# Designing a nanobody against a Sporolactobacillus DUF2922 protein

The site on this DUF2922 domain-containing protein from Sporolactobacillus posed a mixed chemical problem: a binder had to cover greasy side chains on a strand, a helix and a loop while satisfying the polar groups among them. Nothing was measured in a lab; structures and outcomes alike were computed.

Target: MKRLNLVFLNQQGKSVTLTLNDPVEPADPAAIKAAMAEIVTQNVFISTGGELTQAKSARISENITTPISIA

Starting nanobody: QVQLQESGGGLVQPGGSLTLSCAASGYTDGIAMSGWFRQAPGKENEGVAAIYVKYGAITYADSVKGRFTISRDNAKDTVYLRMNSLKPEDTAIYYCASRDRKSRRRGTYDYWGQGTQVTVSS

A model of the two together, with the target as the first chain:
């Protein structure tokens, strides 16, 4: 399962990560940047450190398990 | 306008599980984000989990990460909070909240449910 991690900074300068499962593929950096800007503009947040103030980074992570046959 | 109704609270032993539901009705197409908050006696309201509806992007408070799971059933306009490995510290009134896409207010949600009590005690 691929996860897209959207990392933002809040008002205290702390990182806040929003995570998406099964992101739309192929990844489009411009579309991701636009989505992160939209999220900051909507000012939606849970945090002890205040509102999201800017996008910081994005990354895709995936756990890959490769079976090795011993039959 | 949007109305939110929580359900699923109750009394549970430490280590137990509960699933909270939040049914939204009214003009739900305008919901940008939904979340769960909680307030323990004598403490400030704190965010627990949230989902940005358009993209399904999710975040959790550090205190519940790995134990709680937020999800949304788009067809039923219902948000869930599956709570596992419950601790006495999780005892609180849990509130569902939603933010309207057109909201101009900063740092807040526009619609709030009445809350459902979760008590973790042996």
């Amino acid at each position: 399962m691929k996860r897209l991690n959207l990392v933002f900074l809040n008002q205290q300068g702390k990182s806040v990560t929003l995570t998406l499962n099964d992101p739309v593929e192929p990844a489009d950096p411009a579309a991701i940047k636009a989505a992160m800007a939209e999220i900051v503009t909507q000012n939606v947040f849970i945090s002890t450190g205040g509102e999201l103030t800017q996008a910081k980074s994005a990354r895709i992570s995936e756990n890959i398990t490769t079976p090795i046959s011993i039959a | 306008q949007v109305q939110l109704q929580e359900s699923g609270g109750g009394l549970v032993q430490p280590g137990g599980s509960l699933t909270l539901s939040c049914a939204a009705s009214g003009y739900t197409d305008g919901i940008a984000m939904s979340g769960w908050f909680r307030q323990a006696p004598g403490k400030e309201n704190e965010g627990v989990a949230a989902i940005y509806v358009k993209y399904g992007a999710i975040t959790y408070a550090d205190s519940v990460k790995g134990r709680f799971t937020i999800s949304r059933d788009n067809a039923k306009d219902t948000v869930y909070l599956r709570m596992n490995s419950l601790k006495p510290e999780d005892t609180a009134i849990y509130y569902c909240a939603s933010r309207d896409r057109k909201s101009r207010r900063r740092g807040t949600y526009d619609y709030w449910g009445q809350g459902t009590q979760v008590t973790v005690s042996s």

Numbering is sequential along each chain, with no antibody scheme. Initially, the binder's CDR2 loop lay against the target's strand (T17–L20) and helix (A35–Q42), CDR1 and CDR3 reached target Q42 and V44, and framework F37 met target I46. Each trial changed the best design so far, called the parent.

## Trial 1: Y52I, Y109R

Binder Y52 hydrogen-bonded to target E38 and lay against I39 and Q42; binder Y109 grazed target F45. Y52I with Y109R strengthened predicted binding and was carried forward.

The pose shifted: I52 met target V44 and F45, binder A50 also reached F45, and R109 had no steady contact. A compact hydrophobic residue probably suited the target loop, although neither change was tested alone.

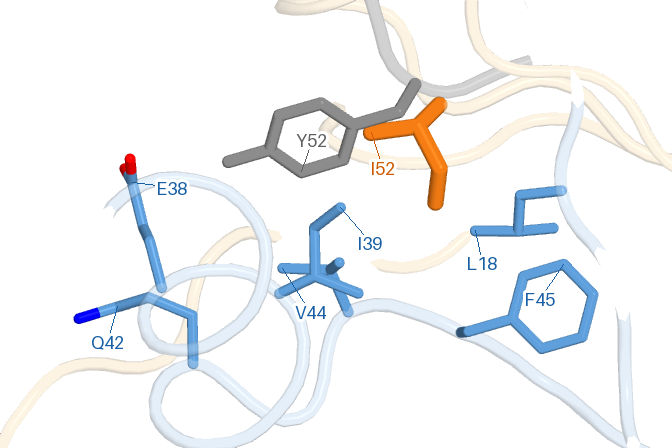
Y52I near target E38, V44 and F45, with the old side chain gray, the new one orange and target residues blue. Here and below, any dashes link polar atoms that lie close in one sampled model; the description keeps to bonds found in a majority of the models.

## Trial 2: Y55W, A57T, T59A, R101Y

Binder Y55 hydrogen-bonded to target E38, A57 and T59 lay along the target strand, and R101 brushed target Q42. Introduced together, the changes severely compromised predicted affinity and were dropped.

No reliable pose emerged. Losing the hydroxyls of Y55 and T59 may have loosened the hold on both helix and strand.

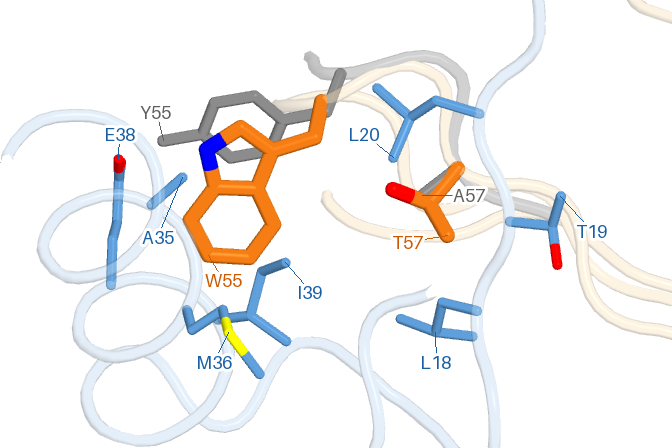
Y55W and A57T overlaid on the parent's pose, near target L18, L20 and E38.

## Trial 3: M33V, I52Y, R99I, T108L

Binder M33, I52, R99 and T108 all touched the target's N43–I46 loop, with R99 supplying hydrogen bonds. For predicted binding, the set was highly detrimental and was discarded.

The binder could not be placed confidently. Isoleucine cannot reproduce arginine's side-chain hydrogen bonds, which was one plausible cause.

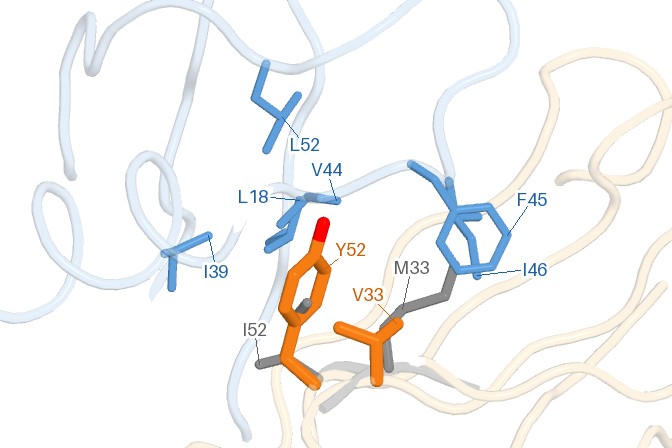
I52Y and M33V near target V44, F45 and I46.

## Trial 4: M33W, R99F, K102T, T108W

Binder M33, R99 and T108 contacted the target loop, and the K102 backbone bonded to target Q42. With these changes included, the binder was predicted to fall far short of the parent, which stayed.

Its placement was uncertain. The new aromatic rings may have crowded the loop while removing polar contacts.

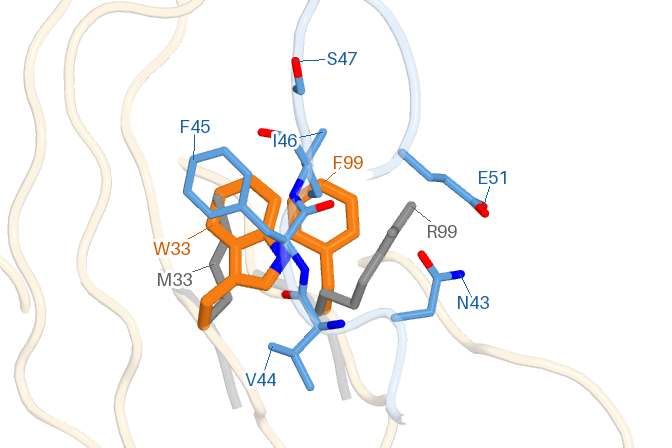
M33W and R99F overlaid on the parent's pose, near target N43–I46.

## Trial 5: A50P, K54L, G56S, R99P

Binder A50 touched target F45, K54 formed a salt bridge with target E38, G56 skimmed the strand, and R99 held the loop. The predicted affinity class was severely compromised, so the parent remained.

No dependable complex formed. Prolines may have distorted the binder's backbone, and leucine could not pair with a charge.

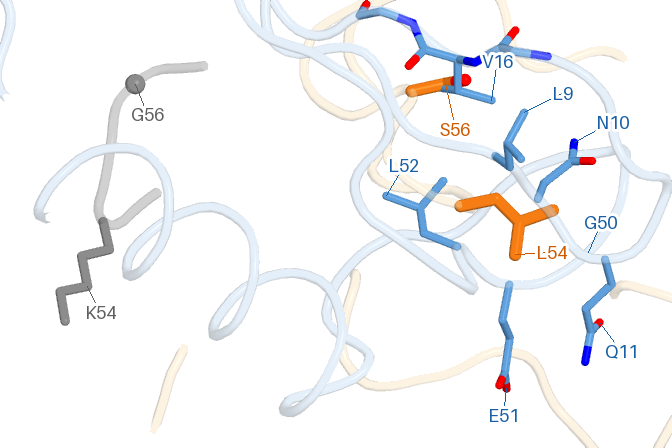
K54L and G56S overlaid on the parent's pose, with target S15, V16 and T17 drawn.

## Trial 6: A50T, A57D, I58P, K102P

Binder A50 touched target F45, and A57 touched target L18 and L20; the I58 and K102 backbones bonded to target T19 and Q42, respectively. Bearing these substitutions, the binder was predicted to bind far less strongly and was set aside.

The pose was unresolved. Likely liabilities were a charge beside leucines and proline's missing backbone NH.

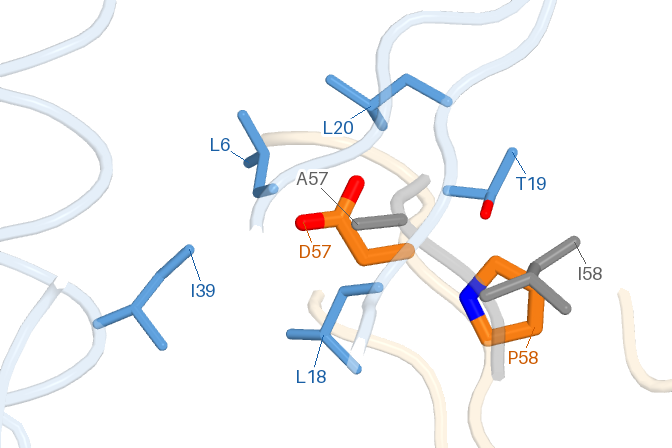
A57D and I58P near target L18, T19 and L20.

## Trial 7: M33L, I52L, Y55F, D110S

Binder M33, I52 and D110 rested on the target loop, while Y55 bonded to target E38. The changes greatly weakened predicted binding and were not kept.

Although mostly conservative, they left no trustworthy pose. Side-chain shape or the tyrosine hydroxyl may have mattered.

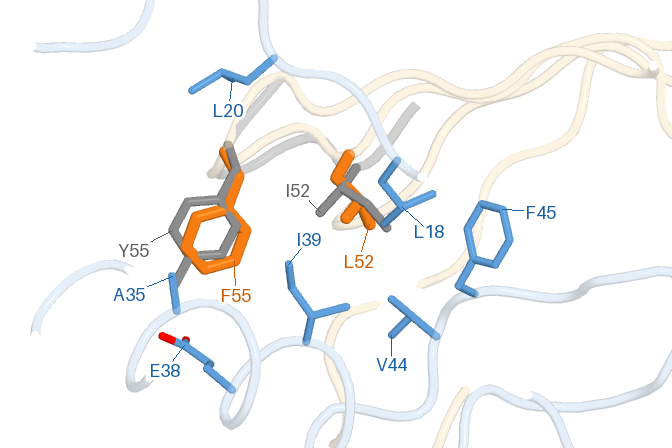
Y55F and I52L near target E38, I39 and F45.

## Trial 8: M33S, V53I, T59K, K102Y

Binder M33 lay against target F45 and I46, T59 bonded to the target T17 backbone, and K102 met target Q42; V53 had no steady partner. Introduced together, the changes improved predicted affinity, giving a new parent.

S33 hydrogen-bonded to the backbone of target V44 and I46, and K59 lay across target V16, L18 and F45. Binder F37 gained target S47 and T48, while I53 and Y102 made no steady contact. Serine may have let the loop settle closer, with lysine's long hydrocarbon stem covering the greasy patch.

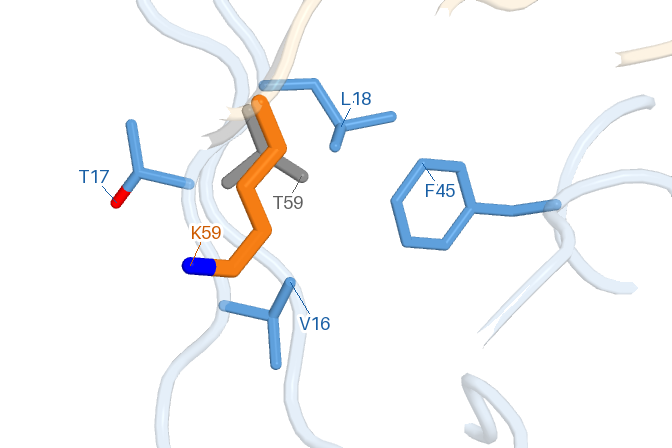
T59K near target V16, T17, L18 and F45.

## Trial 9: Y55L, A97G, S98A, R99V

Binder Y55 sat on the target helix, A97 and S98 grazed target I46, and R99 bonded to the loop and target E51. For modelled binding, the set was strongly detrimental and was dropped.

No pose was convincing, plausibly because aliphatic residues at 55 and 99 removed hydrogen bonds to both helix and loop.

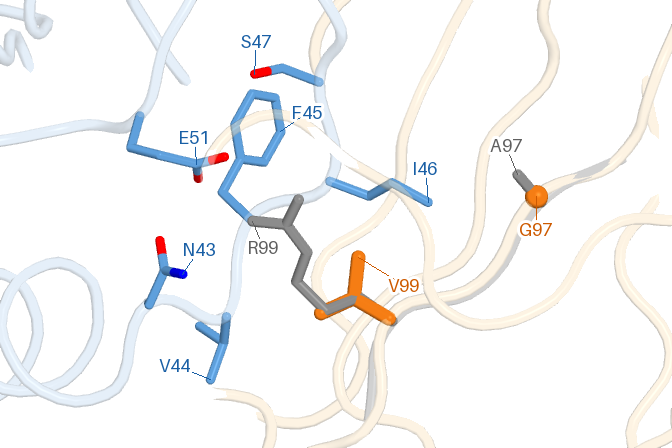
R99V and A97G overlaid on the parent's pose, near target N43–I46 and E51.

## Trial 10: D29Y, G30R, S34M, R101K

Binder D29 and G30 had no steady contacts, S34 brushed target I46, and R101 brushed target Q42. With these changes included, the binder was expected to outbind the parent, and replaced it.

M34 still only brushed I46, and the other new residues had no steady partners. Binder W112 gained target T48, while R99 lost its salt bridge to target E51. These contacts did not clearly explain the gain.

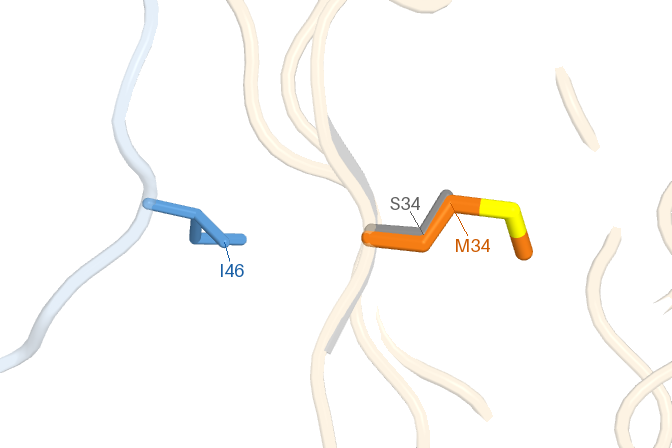
S34M beside target I46.

## Trial 11: A50L, Y55L, I58L, S98Y

Binder A50 touched target F45, Y55 bonded to target E38, I58 paired with target T19, and S98 grazed target I46. Predicted affinity fell in the severely compromised class, and the parent stayed.

Without a reliable pose, crowding at 50 or 98 and loss of the Y55 hydroxyl remained only possible causes.

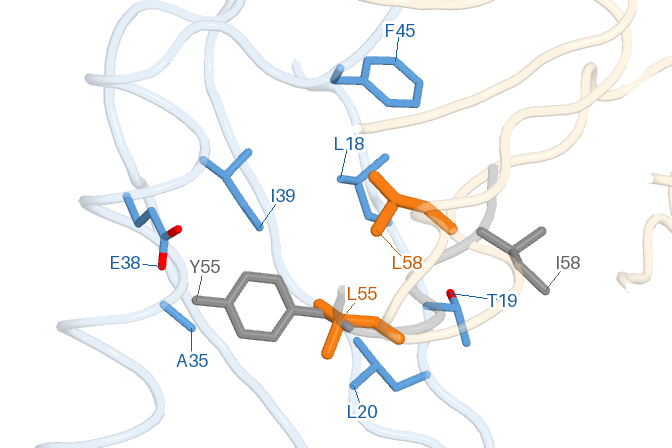
Y55L and I58L overlaid on the parent's pose, near target T19, E38 and I39.

## Trial 12: G35V, K59R, S98R, Y102L

Binder G35 and S98 skimmed target I46, K59 covered target V16, L18 and F45, and Y102 by now touched target Q42. Bearing these substitutions, the binder was predicted to bind much less strongly and was discarded.

R59 kept lysine's packing and added a bond to the target T17 backbone, and V35 reached target I46. However, binder S33 lost its bond to I46, and F37 lost target S47. Added bulk may have displaced the loop.

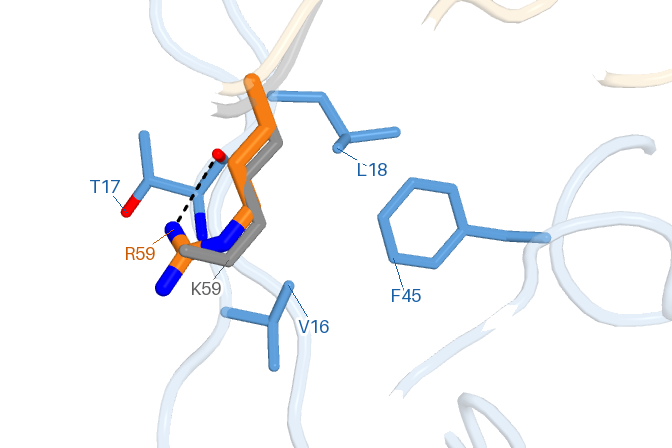
K59R near target V16, T17, L18 and F45.

## Trial 13: G56R, K59R, R99Y, D110Y

Binder G56 grazed the target strand, K59 lay across it, R99 bonded to target N43 and F45, and D110 touched target I46. The changes sharply weakened computed binding and were dropped.

The binder shifted. Y99 and Y110 bonded to the backbone of target Q42 and N43, respectively, but F37 lost target S47 and T48. The new bonds apparently could not compensate for a poorer fit along the loop.

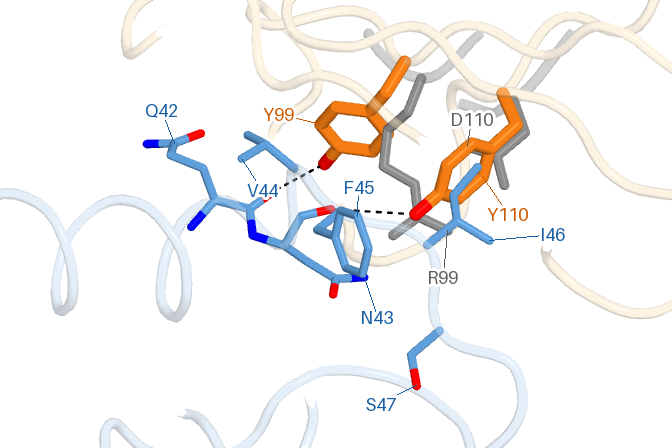
R99Y and D110Y near target Q42, N43 and I46.

## Trial 14: S33A, A57I, I58A, Y102R

Binder S33 bonded to the target loop, A57 and I58 lay along the strand, and Y102 touched target Q42. Introduced into the binder, the changes compromised predicted affinity and were not kept.

A33 lost serine's hydrogen bonds, while A58 kept the backbone pairing with target T19. I57 additionally reached target L6, but binder K54 and Y55 lost some helix packing. The larger residue at 57 may have nudged CDR2 away.

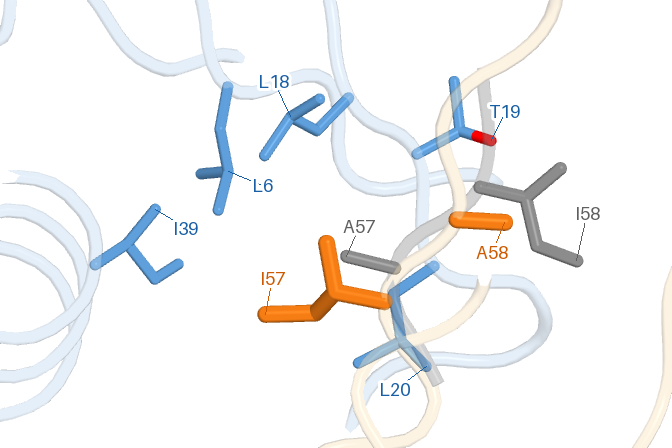
A57I and I58A near target L6, L18, T19 and L20.

## Trial 15: S33D, I52V, Y55I, A57G

Binder S33 bonded to the target loop, I52 bridged loop and helix, Y55 met the helix, and A57 met the strand. For predicted binding, the combination was very detrimental, so the parent stood.

Placement was unreliable. Smaller CDR2 residues probably covered less hydrophobic surface, and aspartate would pair poorly with backbone carbonyls.

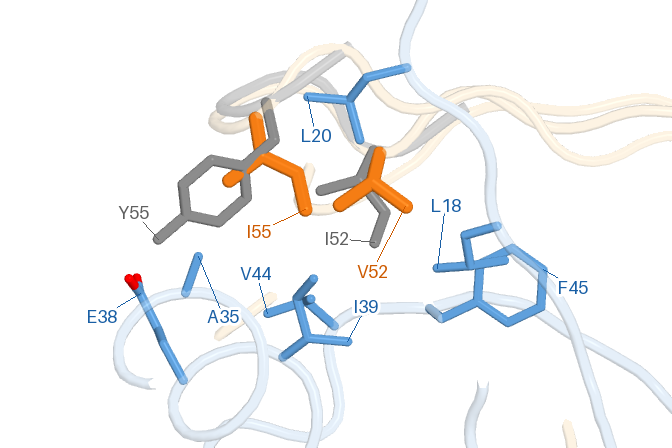
Y55I and I52V overlaid on the parent's pose, near target E38, I39 and V44.

## Trial 16: S33Y, Y55K, G56T, A97I

Binder S33 and Y55 hydrogen-bonded to the target loop and helix, respectively; G56 and A97 made only glancing contact. With these changes included, the binder was predicted to underperform the parent badly and was dropped.

No credible pose emerged. Tyrosine may not have fitted serine's space, and lysine lacked the flat packing face of Y55.

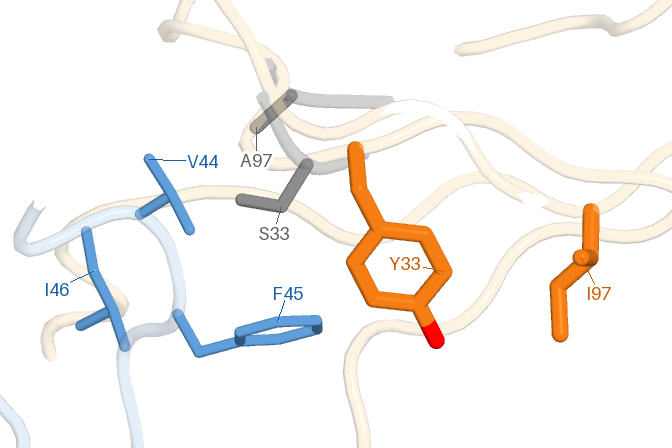
S33Y and A97I near target V44, F45 and I46.

## Trial 17: I52F, I58Q

Binder I52 nestled among target I39, V44 and F45, and I58 paired with the target T19 backbone. Predicted affinity was classed as compromised, and the parent remained.

Both new residues kept those partners, but binder A32, S33 and F37 each lost a loop contact, even as R109 gained bonds to the target backbone. The larger ring may have altered how the loop sat.

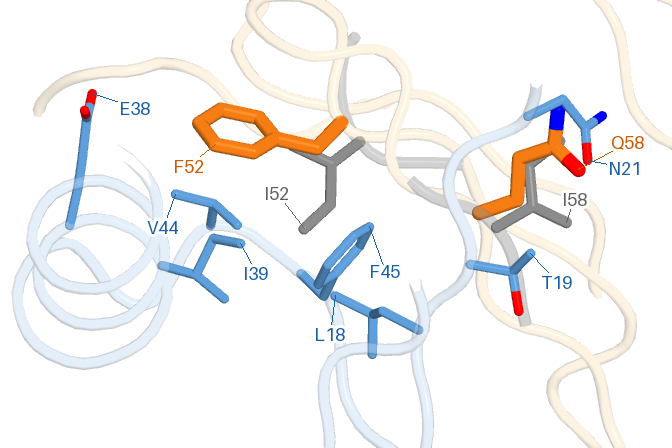
I52F and I58Q near target T19, I39, V44 and F45.

## Trial 18: S33A, G35A, R99I, D110E

Binder S33 and R99 bonded to the target loop's backbone; D110 touched target I46, which G35 only grazed. Bearing these substitutions, the binder was modelled as binding far less strongly and was set aside.

In a shifted pose, A33 and I99 merely touched target V44, and binder F37 and W112 lost target T48. Hydrophobic contact seemed a poor substitute for the hydrogen bonds.

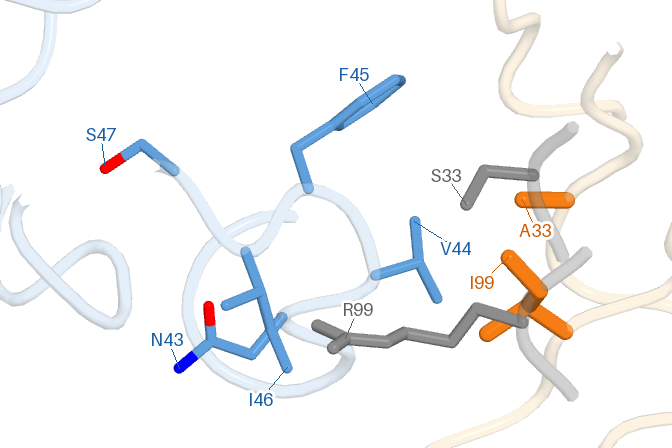
R99I and S33A near target N43–S47.

## Trial 19: A32L, I52V, R99K, Y102K

Binder A32 and I52 touched target V44, I52 also reached target I39 and F45, R99 bonded to the loop, and Y102 met target Q42. The changes greatly weakened predicted binding and were discarded.

K99 preserved the packing without the hydrogen bonds, V52 no longer reached target I39, and K102 had no steady contact. Positive charge alone may not have replaced arginine's branched array of donors.

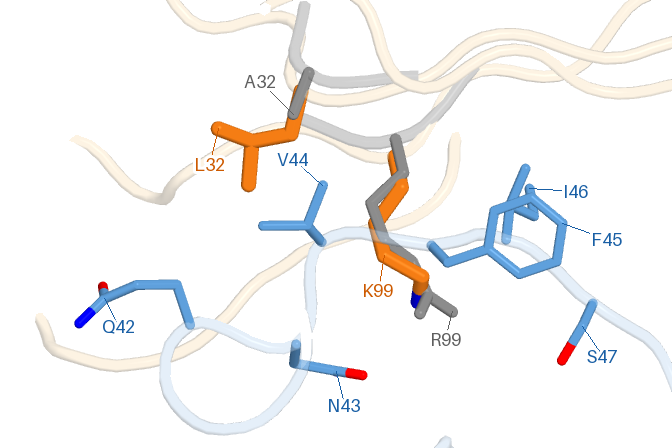
R99K and A32L near target Q42–I46.

## The resulting design

The best design came from trial 10 and was predicted to bind far better than the start. It carried Y52I and Y109R from trial 1; M33S, V53I, T59K and K102Y from trial 8; and D29Y, G30R, S34M and R101K.

Final nanobody: QVQLQESGGGLVQPGGSLTLSCAASGYTYRIASMGWFRQAPGKENEGVAAIIIKYGAIKYADSVKGRFTISRDNAKDTVYLRMNSLKPEDTAIYYCASRDKYSRRRGTRDYWGQGTQVTVSS

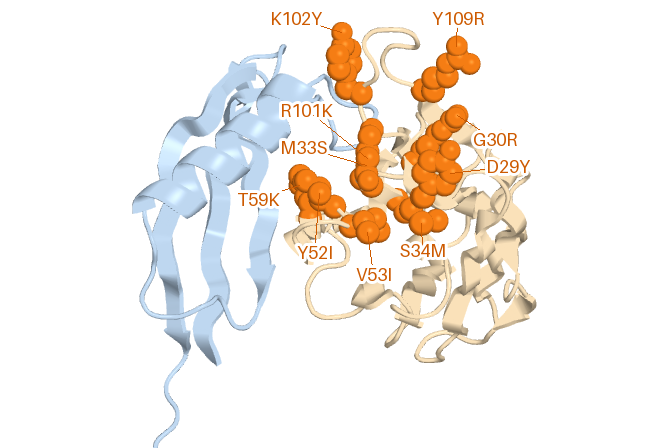
The final complex, with the target pale blue, the binder pale orange and side chains that differ from the start as orange spheres.

## What this target wants from a binder

Changes always came in groups, so preferences at single positions are inferences. At the target's N43–T48 loop, the predictions favored hydrogen bonds to the backbone from a small polar residue at binder position 33 and arginine at 99. Binder A32, F37, A50, D110 and W112 supplied the surrounding packing, and isoleucine at 52 fitted among target I39, V44 and F45.

At the helix, they favored binder Y55 and K54, which combined packing with polar bonds to target E38. Along the strand, they favored a small residue at binder 57, a backbone at 58 able to pair with target T19, and lysine at 59 across target V16, L18 and F45.

Every set that replaced binder R99 or Y55 was predicted to bind far worse, even with lysine or phenylalanine as the respective substitute. The predictions also disfavored sets that put prolines in the interface, aspartate at binder 33 or 57, or extra bulk at binder 35, 50 or 56. New contacts were no assurance of better predicted binding when the existing hold on the target loop slipped.